The target was a DUF3828 domain-containing protein from Rhodobacterales, possibly a single domain of it, with this sequence: MKYSPIALSLFFWGSLGLGTANAQGVMFEYFATLSPRDTYSSEGVALNSVCAIVQQDRANVHRFGNPDGEEPDPFFTTSERRAMIQGKCDYDRTHHTVDRIRNRVIGFVFVRVYGSGGQVSRVEIQEAAG

The starting binder was a nanobody of 114 residues: QVQLVETGGGLVQPGGSLRLSCTASGFVSSITYYTWYRQAPGKQRELVAVIRVSSGWTNYTDSVRGRFTISRDNTKNMVYLQMNSLKPEDTAVYYCNVPENNSWGQGTQVTVSS

Co-folded model of the target and the binder:
Amino acid sequence: MKYSPIALSLFFWGSLGLGTANAQGVMFEYFATLSPRDTYSSEGVALNSVCAIVQQDRANVHRFGNPDGEEPDPFFTTSERRAMIQGKCDYDRTHHTVDRIRNRVIGFVFVRVYGSGGQVSRVEIQEAAG
Amino acid sequence: QVQLVETGGGLVQPGGSLRLSCTASGFVSSITYYTWYRQAPGKQRELVAVIRVSSGWTNYTDSVRGRFTISRDNTKNMVYLQMNSLKPEDTAVYYCNVPENNSWGQGTQVTVSS
């Protein structure tokens, strides 16, 4: 075990706070269950970034019957709104997170969405420990 | 800014029940979610249950689904974990957590043993 449980929690919060996009407020937040299903697009193409997987997860919740039984969010209800996630994700890049989702090593993430006026500026993704 | 105190841990026989409580104080108006985590000796801390304060929406890790129930009392700023049909593998320190501001309690020990 390389990390104490308490110390690991603090590292996730401290490393993400430097961008000017962080000046906009939190629009909403939700827990997501990221499953291997979320690692493929609706056309069956493997997704290779956490940001693409988070976008696909919202499509699976809002468009494709919510097969993982997740909490719906109030915003990502259309493909246009889900596309706002692209390129705006902040997460701990020191882990092989796509592989860990694909292999069911992690399942829960806490997602915090920043922005205003119907525009997304930042999508913060924190892995639940464990 | 938010303080969390867990109570209700103890020793219980397999098949038994136990109810954990968590009291929140400080800036409680900011709390959107409560979670329970647990950590067994030599293992990583794992999420057990989550509840959204406003709606009451809940979710659970698969190993406890159907046995554990998270609930809250917003008037007392408390969250509970009802644990039924306890097994030796549920032995752990259980922690209450507010993920939005990374607030953690000190933990309460649950031991399931004959």
């Amino acid at each position: 075990m390389k990390y104490s449980p308490i110390a690991l929690s603090l590292f996730f919060w401290g490393s993400l706070g430097l961008g000017t996009a962080n000046a906009q407020g939190v629009m909403f937040e939700y827990f997501a269950t990221l499953s291997p299903r979320d690692t493929y697009s609706s056309e069956g193409v493997a997704l290779n970034s956490v940001c693409a997987i988070v976008q696909q997860d919202r499509a699976n919740v809002h468009r494709f019957g919510n097969p993982d039984g997740e909490e719906p969010d109030p915003f990502f209800t259309t493909s246009e709104r889900r596309a706002m996630i692209q390129g705006k994700c902040d997460y701990d890049r020191t882990h092989h997170t796509v592989d860990r989702i694909r292999n069911r090593v992690i399942g829960f993430v806490f997602v915090r969405v920043y922005g205003s006026g119907g525009q997304v500026s930042r999508v913060e993704i924190q892995e639940a420990a464990g | 800014q938010v303080q969390l105190v867990e109570t209700g841990g103890g020793l219980v026989q397999p098949g038994g029940s136990l109810r954990l409580s968590c009291t929140a104080s400080g800036f409680v108006s900011s709390i959107t979610y409560y979670t329970w985590y647990r950590q067994a000796p030599g293992k990583q801390r794992e999420l057990v249950a989550v509840i959204r304060v406003s709606s009451g929406w809940t979710n659970y890790t698969d190993s406890v689904r159907g046995r554990f129930t998270i609930s809250r009392d917003n008037t007392k700023n408390m969250v509970y974990l009802q644990m039924n049909s306890l097994k030796p593998e549920d032995t752990a320190v259980y922690y209450c957590n507010v993920p939005e501001n990374n607030s953690w309690g000190q933990g309460t020990q649950v031991t399931v043993s004959s």

The site lay mostly on the target's strands, taking in Glu29, Tyr30, Phe31 and Thr33 along with Phe108, Phe110, Val111, Arg112, Glu124 and Gln126. Loops at Gly69 to Glu71 and Ala128 to Gly130 completed it, giving an aromatic patch with charged edges. Nothing here was measured: the structures were predicted, and every judgement of binding was drawn from them. Residues are numbered sequentially along each chain, not by an antibody scheme.

In the starting complex, the binder's Tyr33, Thr35, Val50, Trp57 and Pro99 gathered around the target's Phe31, while its Leu47 and Asn59 lay against the target's Phe108. The binder's Thr32 hydrogen-bonded to the target's Glu29, and its Arg52 formed a salt bridge with the target's Glu71. This design was the current lead at the outset, and each candidate was made from, and compared with, the lead of the moment.

The first candidate changed Tyr33 to Trp in CDR1 and was expected to bind about as well as the current lead. The tyrosine had rested on the target's Tyr30, Phe31, Glu71 and Phe110 and hydrogen-bonded to Glu71. Tryptophan, also an aromatic hydrogen-bond donor, kept all of this and reached the target's Glu29. The pose shifted, bringing the binder's Val50 onto the target's Phe108 and taking its Glu100 away from the target's Glu29 and Arg112. The gains and losses apparently cancelled, and the tyrosine stayed.

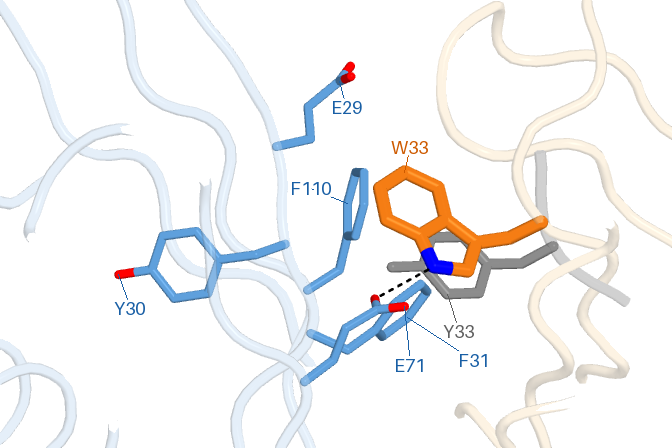
Tyr33 to Trp beside the target's Glu29, Tyr30, Phe31, Glu71 and Phe110, with the old side chain gray, the new one orange and target residues blue. Dashes in these pictures mark polar contacts in a single prediction; the text counts only contacts that most of the models share.

Two CDR2 substitutions came next, Val50 to Asp and Asn59 to Tyr, and together they were expected to make a far weaker binder. The valine had sat on the target's Phe31 and the asparagine on its Phe108, but the candidate could not be placed reliably on the target. Burying a carboxylate against a phenyl ring is costly, and the tyrosine may have crowded its neighbors. Neither was tested alone, so the blame could not be assigned.

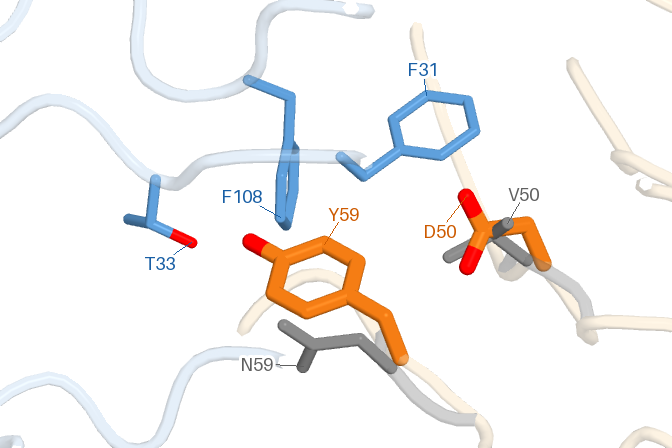
Val50 to Asp and Asn59 to Tyr, laid onto the earlier pose, with the target's Phe31, Thr33 and Phe108.

With Trp57 to Asn, also in CDR2, the expectation was a much weaker binder. The indole had covered the target's Phe31 and Glu71, and without it no dependable complex emerged. A small polar amide probably could not replace that broad surface at the edge of the aromatic patch.

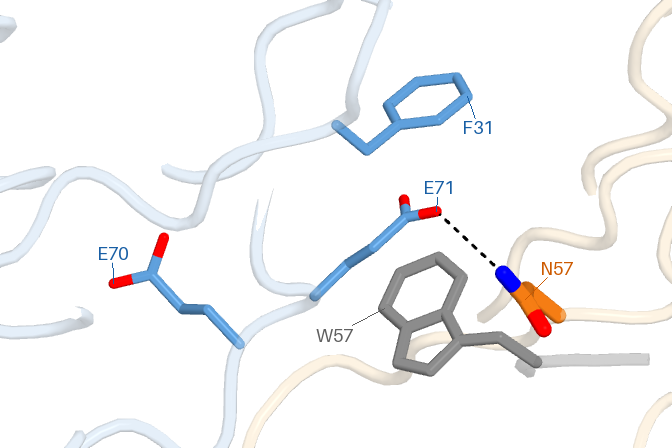
Trp57 to Asn near the target's Phe31, Glu70 and Glu71.

Changing Tyr33 to Asp was expected to weaken binding severely, and it left the pose uncertain. Aspartate removed the ring that had lain among the target's aromatics and put a negative charge where a donor had met the target's Glu71. Since tryptophan had been tolerated, the position seemed to need an aromatic ring, a hydrogen-bond donor or both.

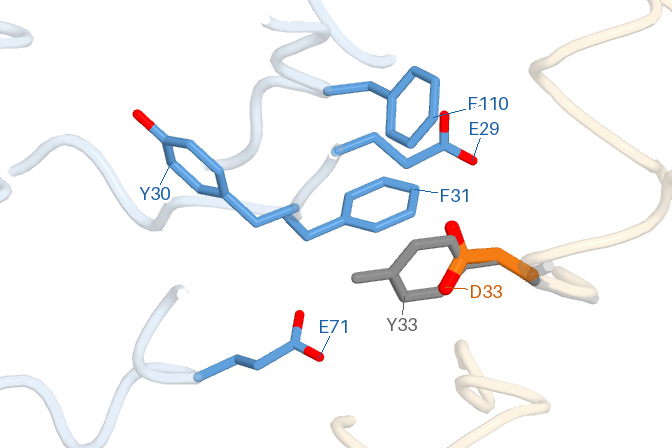
Tyr33 to Asp, laid onto the earlier pose, with the target's Glu29, Tyr30, Phe31, Glu71 and Phe110.

The candidate carrying Val50 to Ile was expected to be a stronger binder. Where valine had touched only the target's Phe31, isoleucine spanned Phe31 and Phe108, although the binder's Trp57 slipped off Phe31. The extra carbon plausibly filled a nonpolar gap between the rings. This became the current lead.

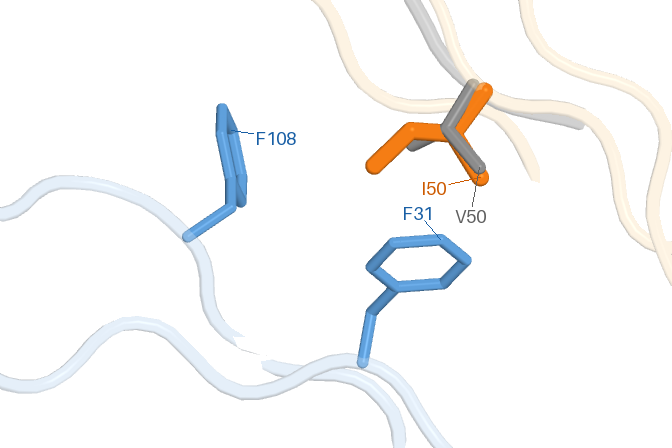
Val50 to Ile with the target's Phe31 and Phe108.

Thr35 to Trp in CDR1, combined with Glu100 to Lys in CDR3, was expected to give a far weaker binder. The tryptophan extended the threonine's contact with the target's Phe31 to Phe110 and Ala128. Lysine removed a like-charge pairing with the target's Glu29, but it only grazed that residue and Arg112, and the backbone hydrogen bond to Arg112 was gone. Some contacts formed elsewhere, while the binder's Tyr33, Leu47 and Ile50 lost the target's Tyr30, Ala128 and Phe108, respectively. The bulky ring may have disturbed its neighbors, or the lysine may have sat poorly near an arginine; the pair did not separate these explanations.

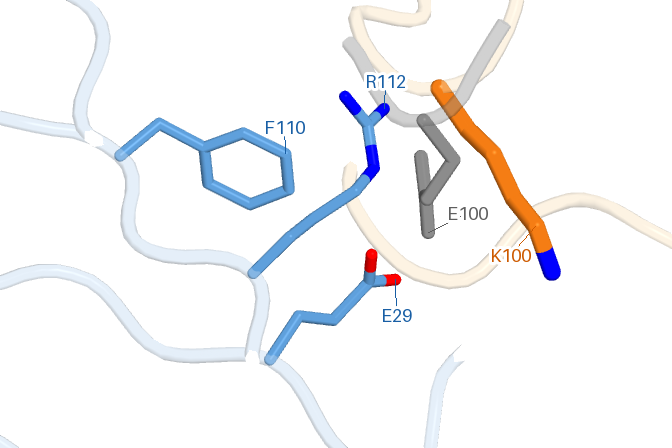
Glu100 to Lys with the target's Glu29, Phe110 and Arg112.

Ile50 to Thr produced a candidate expected to be a weaker binder than the current lead. Threonine held the target's Phe31 but fell short of Phe108, and the binder's Leu47 replaced its Thr35 against Phe31. A shorter side chain bearing a hydroxyl was presumably a poorer match for these nonpolar rings.

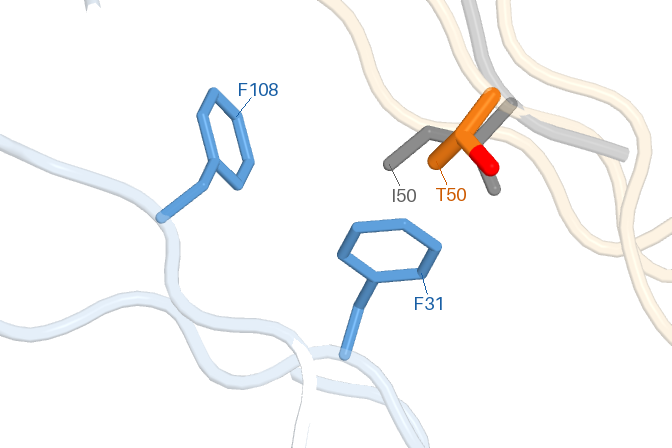
Ile50 to Thr with the target's Phe31 and Phe108.

For Ile50 to Met, expected binding was essentially unchanged. Methionine bridged the target's Phe31 and Phe108 as isoleucine had, suggesting that hydrophobic character mattered more than branching. The binder's Arg52 gained a hydrogen bond to the backbone of the target's Glu29, and its Trp57 reached the target's Glu70, without a clear benefit. Isoleucine was retained.

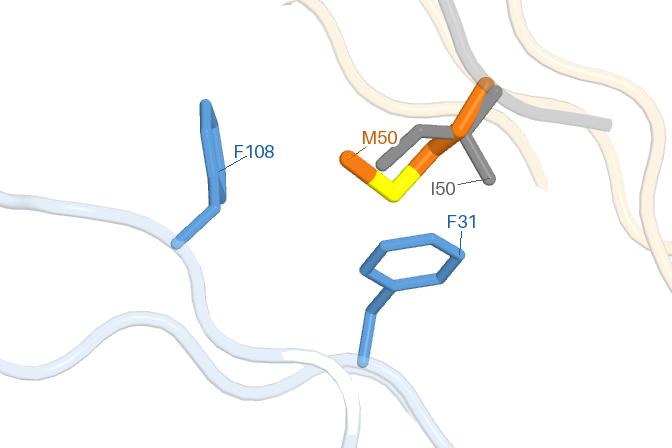
Ile50 to Met with the target's Phe31 and Phe108.

Taking the same position from Ile50 to Trp was expected to yield a much weaker binder. The isoleucine's fit against the target's Phe31 and Phe108 gave way to a complex that could not be modelled with confidence. The space there evidently accepted a modest aliphatic chain, and a rigid indole was probably too large.

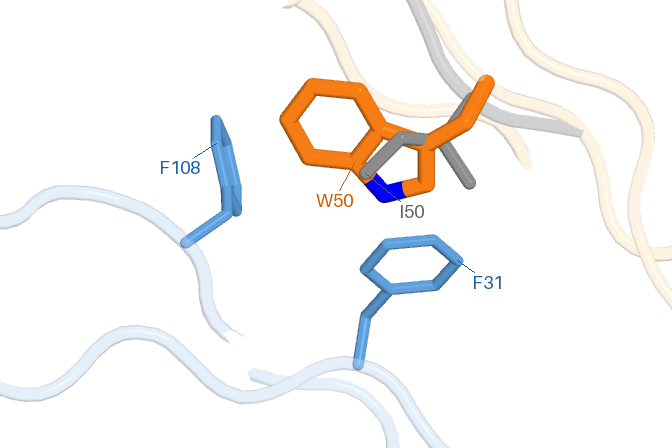
Ile50 to Trp, laid onto the earlier pose, with the target's Phe31 and Phe108.

In CDR3, Pro99 to Ala left the candidate neither stronger nor weaker in expected binding. Alanine still touched the target's Phe31 and Phe110, so the proline ring appeared dispensable. Backbone hydrogen bonds from binder positions 99 and 100 to the target's Arg112 disappeared, perhaps offset by the binder's Leu47 meeting the target's Phe31 and its Trp57 meeting Glu70. The current lead stood.

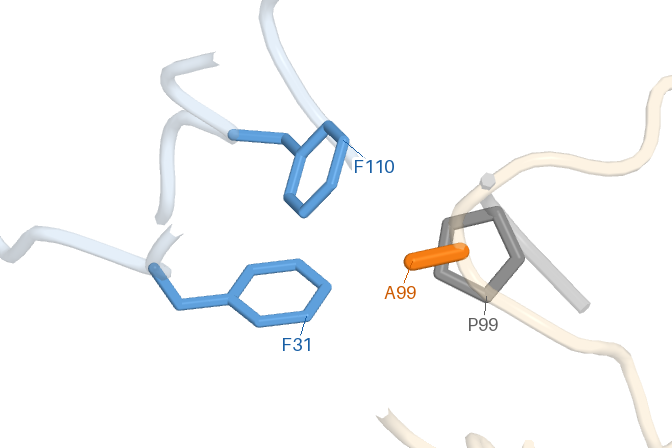
Pro99 to Ala with the target's Phe31 and Phe110.

Pro99 to Val and Glu100 to Tyr, made together, were expected to give a stronger binder. Valine kept the target's Phe110 and let go of Phe31. The glutamate had sat against the target's Glu29, acid beside acid, whereas the tyrosine lay along Phe110, Arg112 and Gln126. Relief of that repulsion and the new ring's packing may have outweighed the lost backbone bonds to Arg112, though neither substitution could be credited alone.

The pose also moved. The binder's Tyr33 left the target's Phe110 and hydrogen-bonded to the backbone of Phe31, and its framework Tyr37 gained the target's Ala129 and Gly130. Its Thr35 and Leu47 came away from the target's Phe31 and Ala128, respectively, and its Ile50 now faced Phe31 and Phe110. This candidate, carrying Ile50, Val99 and Tyr100, became the current lead.

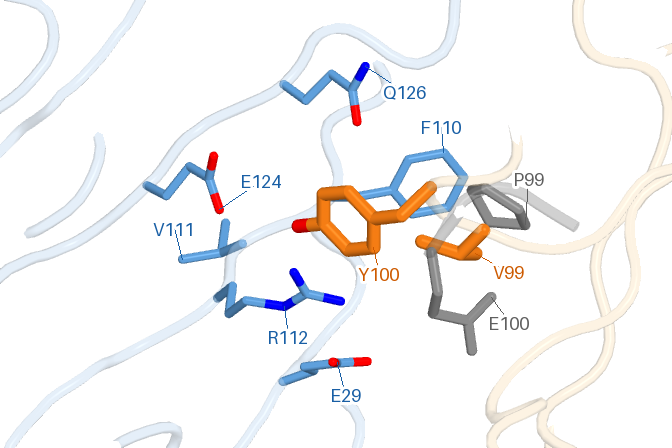
Pro99 to Val and Glu100 to Tyr, with the old binder laid onto the new pose, near the target's Glu29, Phe110, Val111, Arg112, Glu124 and Gln126.

A far weaker binder was expected from Thr35 to Phe. The threonine had only brushed the target's Phe110, while phenylalanine pressed on Phe31, and several neighbors gained contacts with the target's Phe108 or Phe110. However, the binder's Tyr33 lost its bond to the backbone of the target's Phe31, and its Tyr37 lost the target's Ala128 and Gly130. As with the earlier tryptophan at this position, a large ring may have wedged the surrounding residues out of place.

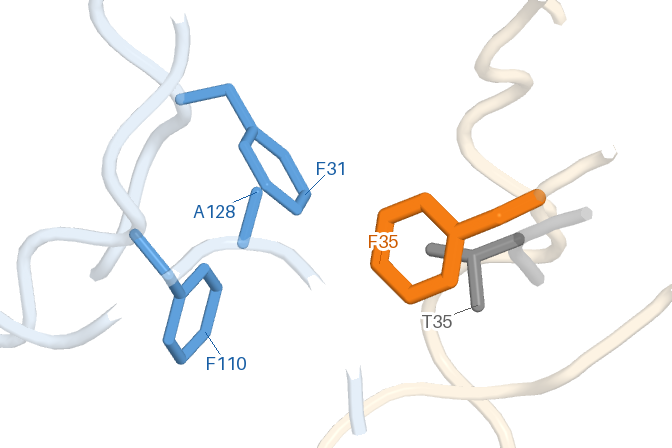
Thr35 to Phe with the target's Phe31, Phe110 and Ala128.

Tyr33 to Trp, repeated in this background, was expected to bind on a par with the current lead. Tryptophan preserved the packing on the target's Tyr30 and Phe31 and the hydrogen bond to Glu71. It added Glu29 and Phe110 but gave up the bond to the Phe31 backbone, which looked like an even trade. Tyrosine was kept.

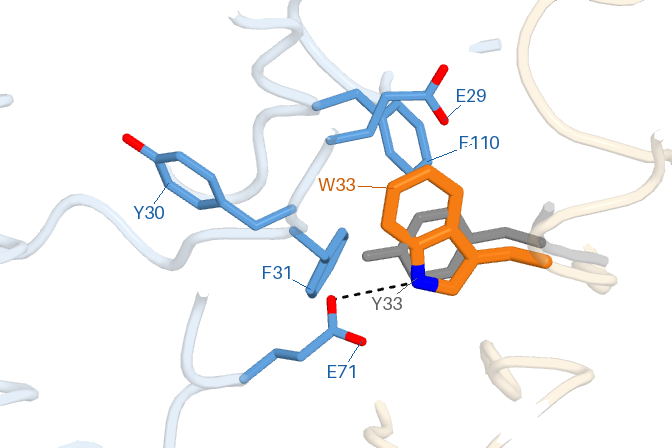
Tyr33 to Trp with the target's Glu29, Tyr30, Phe31, Glu71 and Phe110.

Reverting Ile50 to Val was expected to make a stronger binder. Both side chains touched the target's Phe31 and Phe110, but with valine the binder's Tyr33 and Thr35 also settled onto Phe110. Isoleucine's earlier advantage had come with a reach to the target's Phe108, which it no longer had in the shifted pose. Here the smaller residue may have let its neighbors close in. The reversion was carried into the current lead.

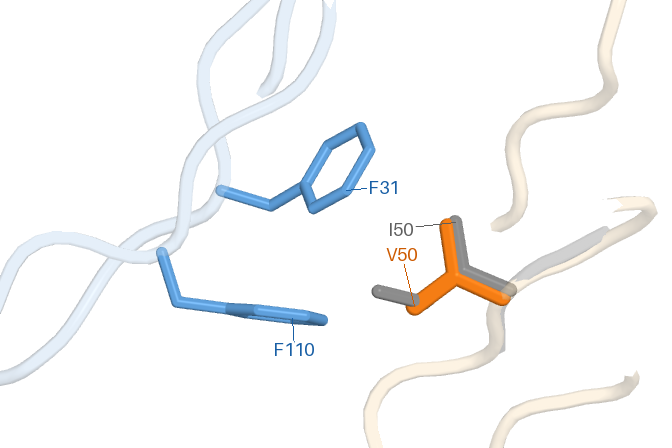
Ile50 to Val with the target's Phe31 and Phe110.

The candidate with Arg52 to Tyr, in CDR2, was expected to be a far weaker binder. The arginine had packed against the target's Glu71, formed a salt bridge with it and hydrogen-bonded to the backbone of Glu29. With tyrosine there was no trustworthy pose, most likely because a neutral ring could not supply the charge and reach that this acidic edge called for.

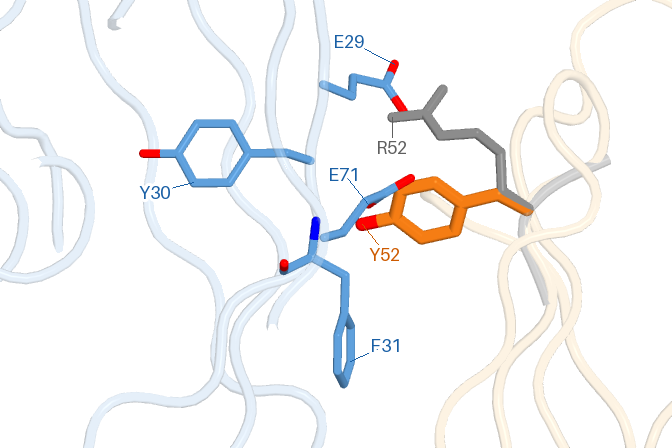
Arg52 to Tyr, laid onto the earlier pose, with the target's Glu29, Tyr30, Phe31 and Glu71.

The best design overall was therefore the lead with Val50 restored: QVQLVETGGGLVQPGGSLRLSCTASGFVSSITYYTWYRQAPGKQRELVAVIRVSSGWTNYTDSVRGRFTISRDNTKNMVYLQMNSLKPEDTAVYYCNVVYNNSWGQGTQVTVSS

It differed from the start only by Pro99 to Val and Glu100 to Tyr. Its interface was predicted with confidence, and it was expected to be a far stronger binder than the starting nanobody.

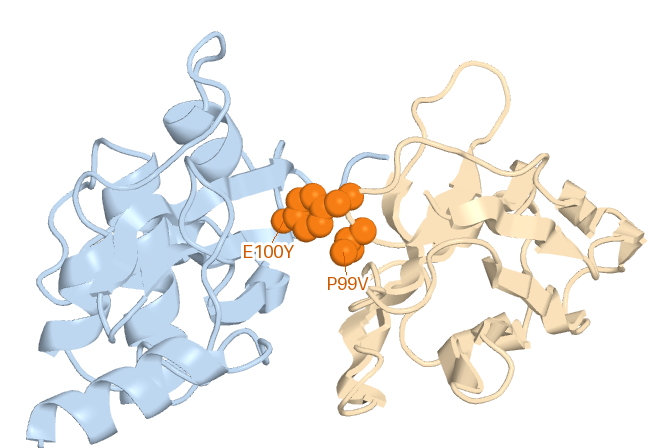
The whole final complex, with the target pale blue, the binder pale orange and the side chains that differ from the start as orange spheres.

Taken together, the predictions favored a binder that covered the target's Phe31 and Phe110 closely while satisfying its Glu29 and Glu71. On the binder, that meant an aromatic donor at position 33, either Tyr or Trp, with Arg52 for the acidic edge and the broad ring of Trp57 beside it. Position 50 suited a modest hydrophobic residue, Ile or Met in the earlier pose and Val in the later one, and position 35 did best as the small Thr. In CDR3, the favored pairing was Val99 with Tyr100, lying over the target's Phe110, Arg112 and Gln126, while the framework Tyr37 met the target's Ala128 to Gly130. The predictions argued against large rings at binder positions 35 and 50, an acid at 33, polar residues at 50, and the loss of Trp57 or Arg52. Extra contacts at one position counted for little when its neighbors lost their fit.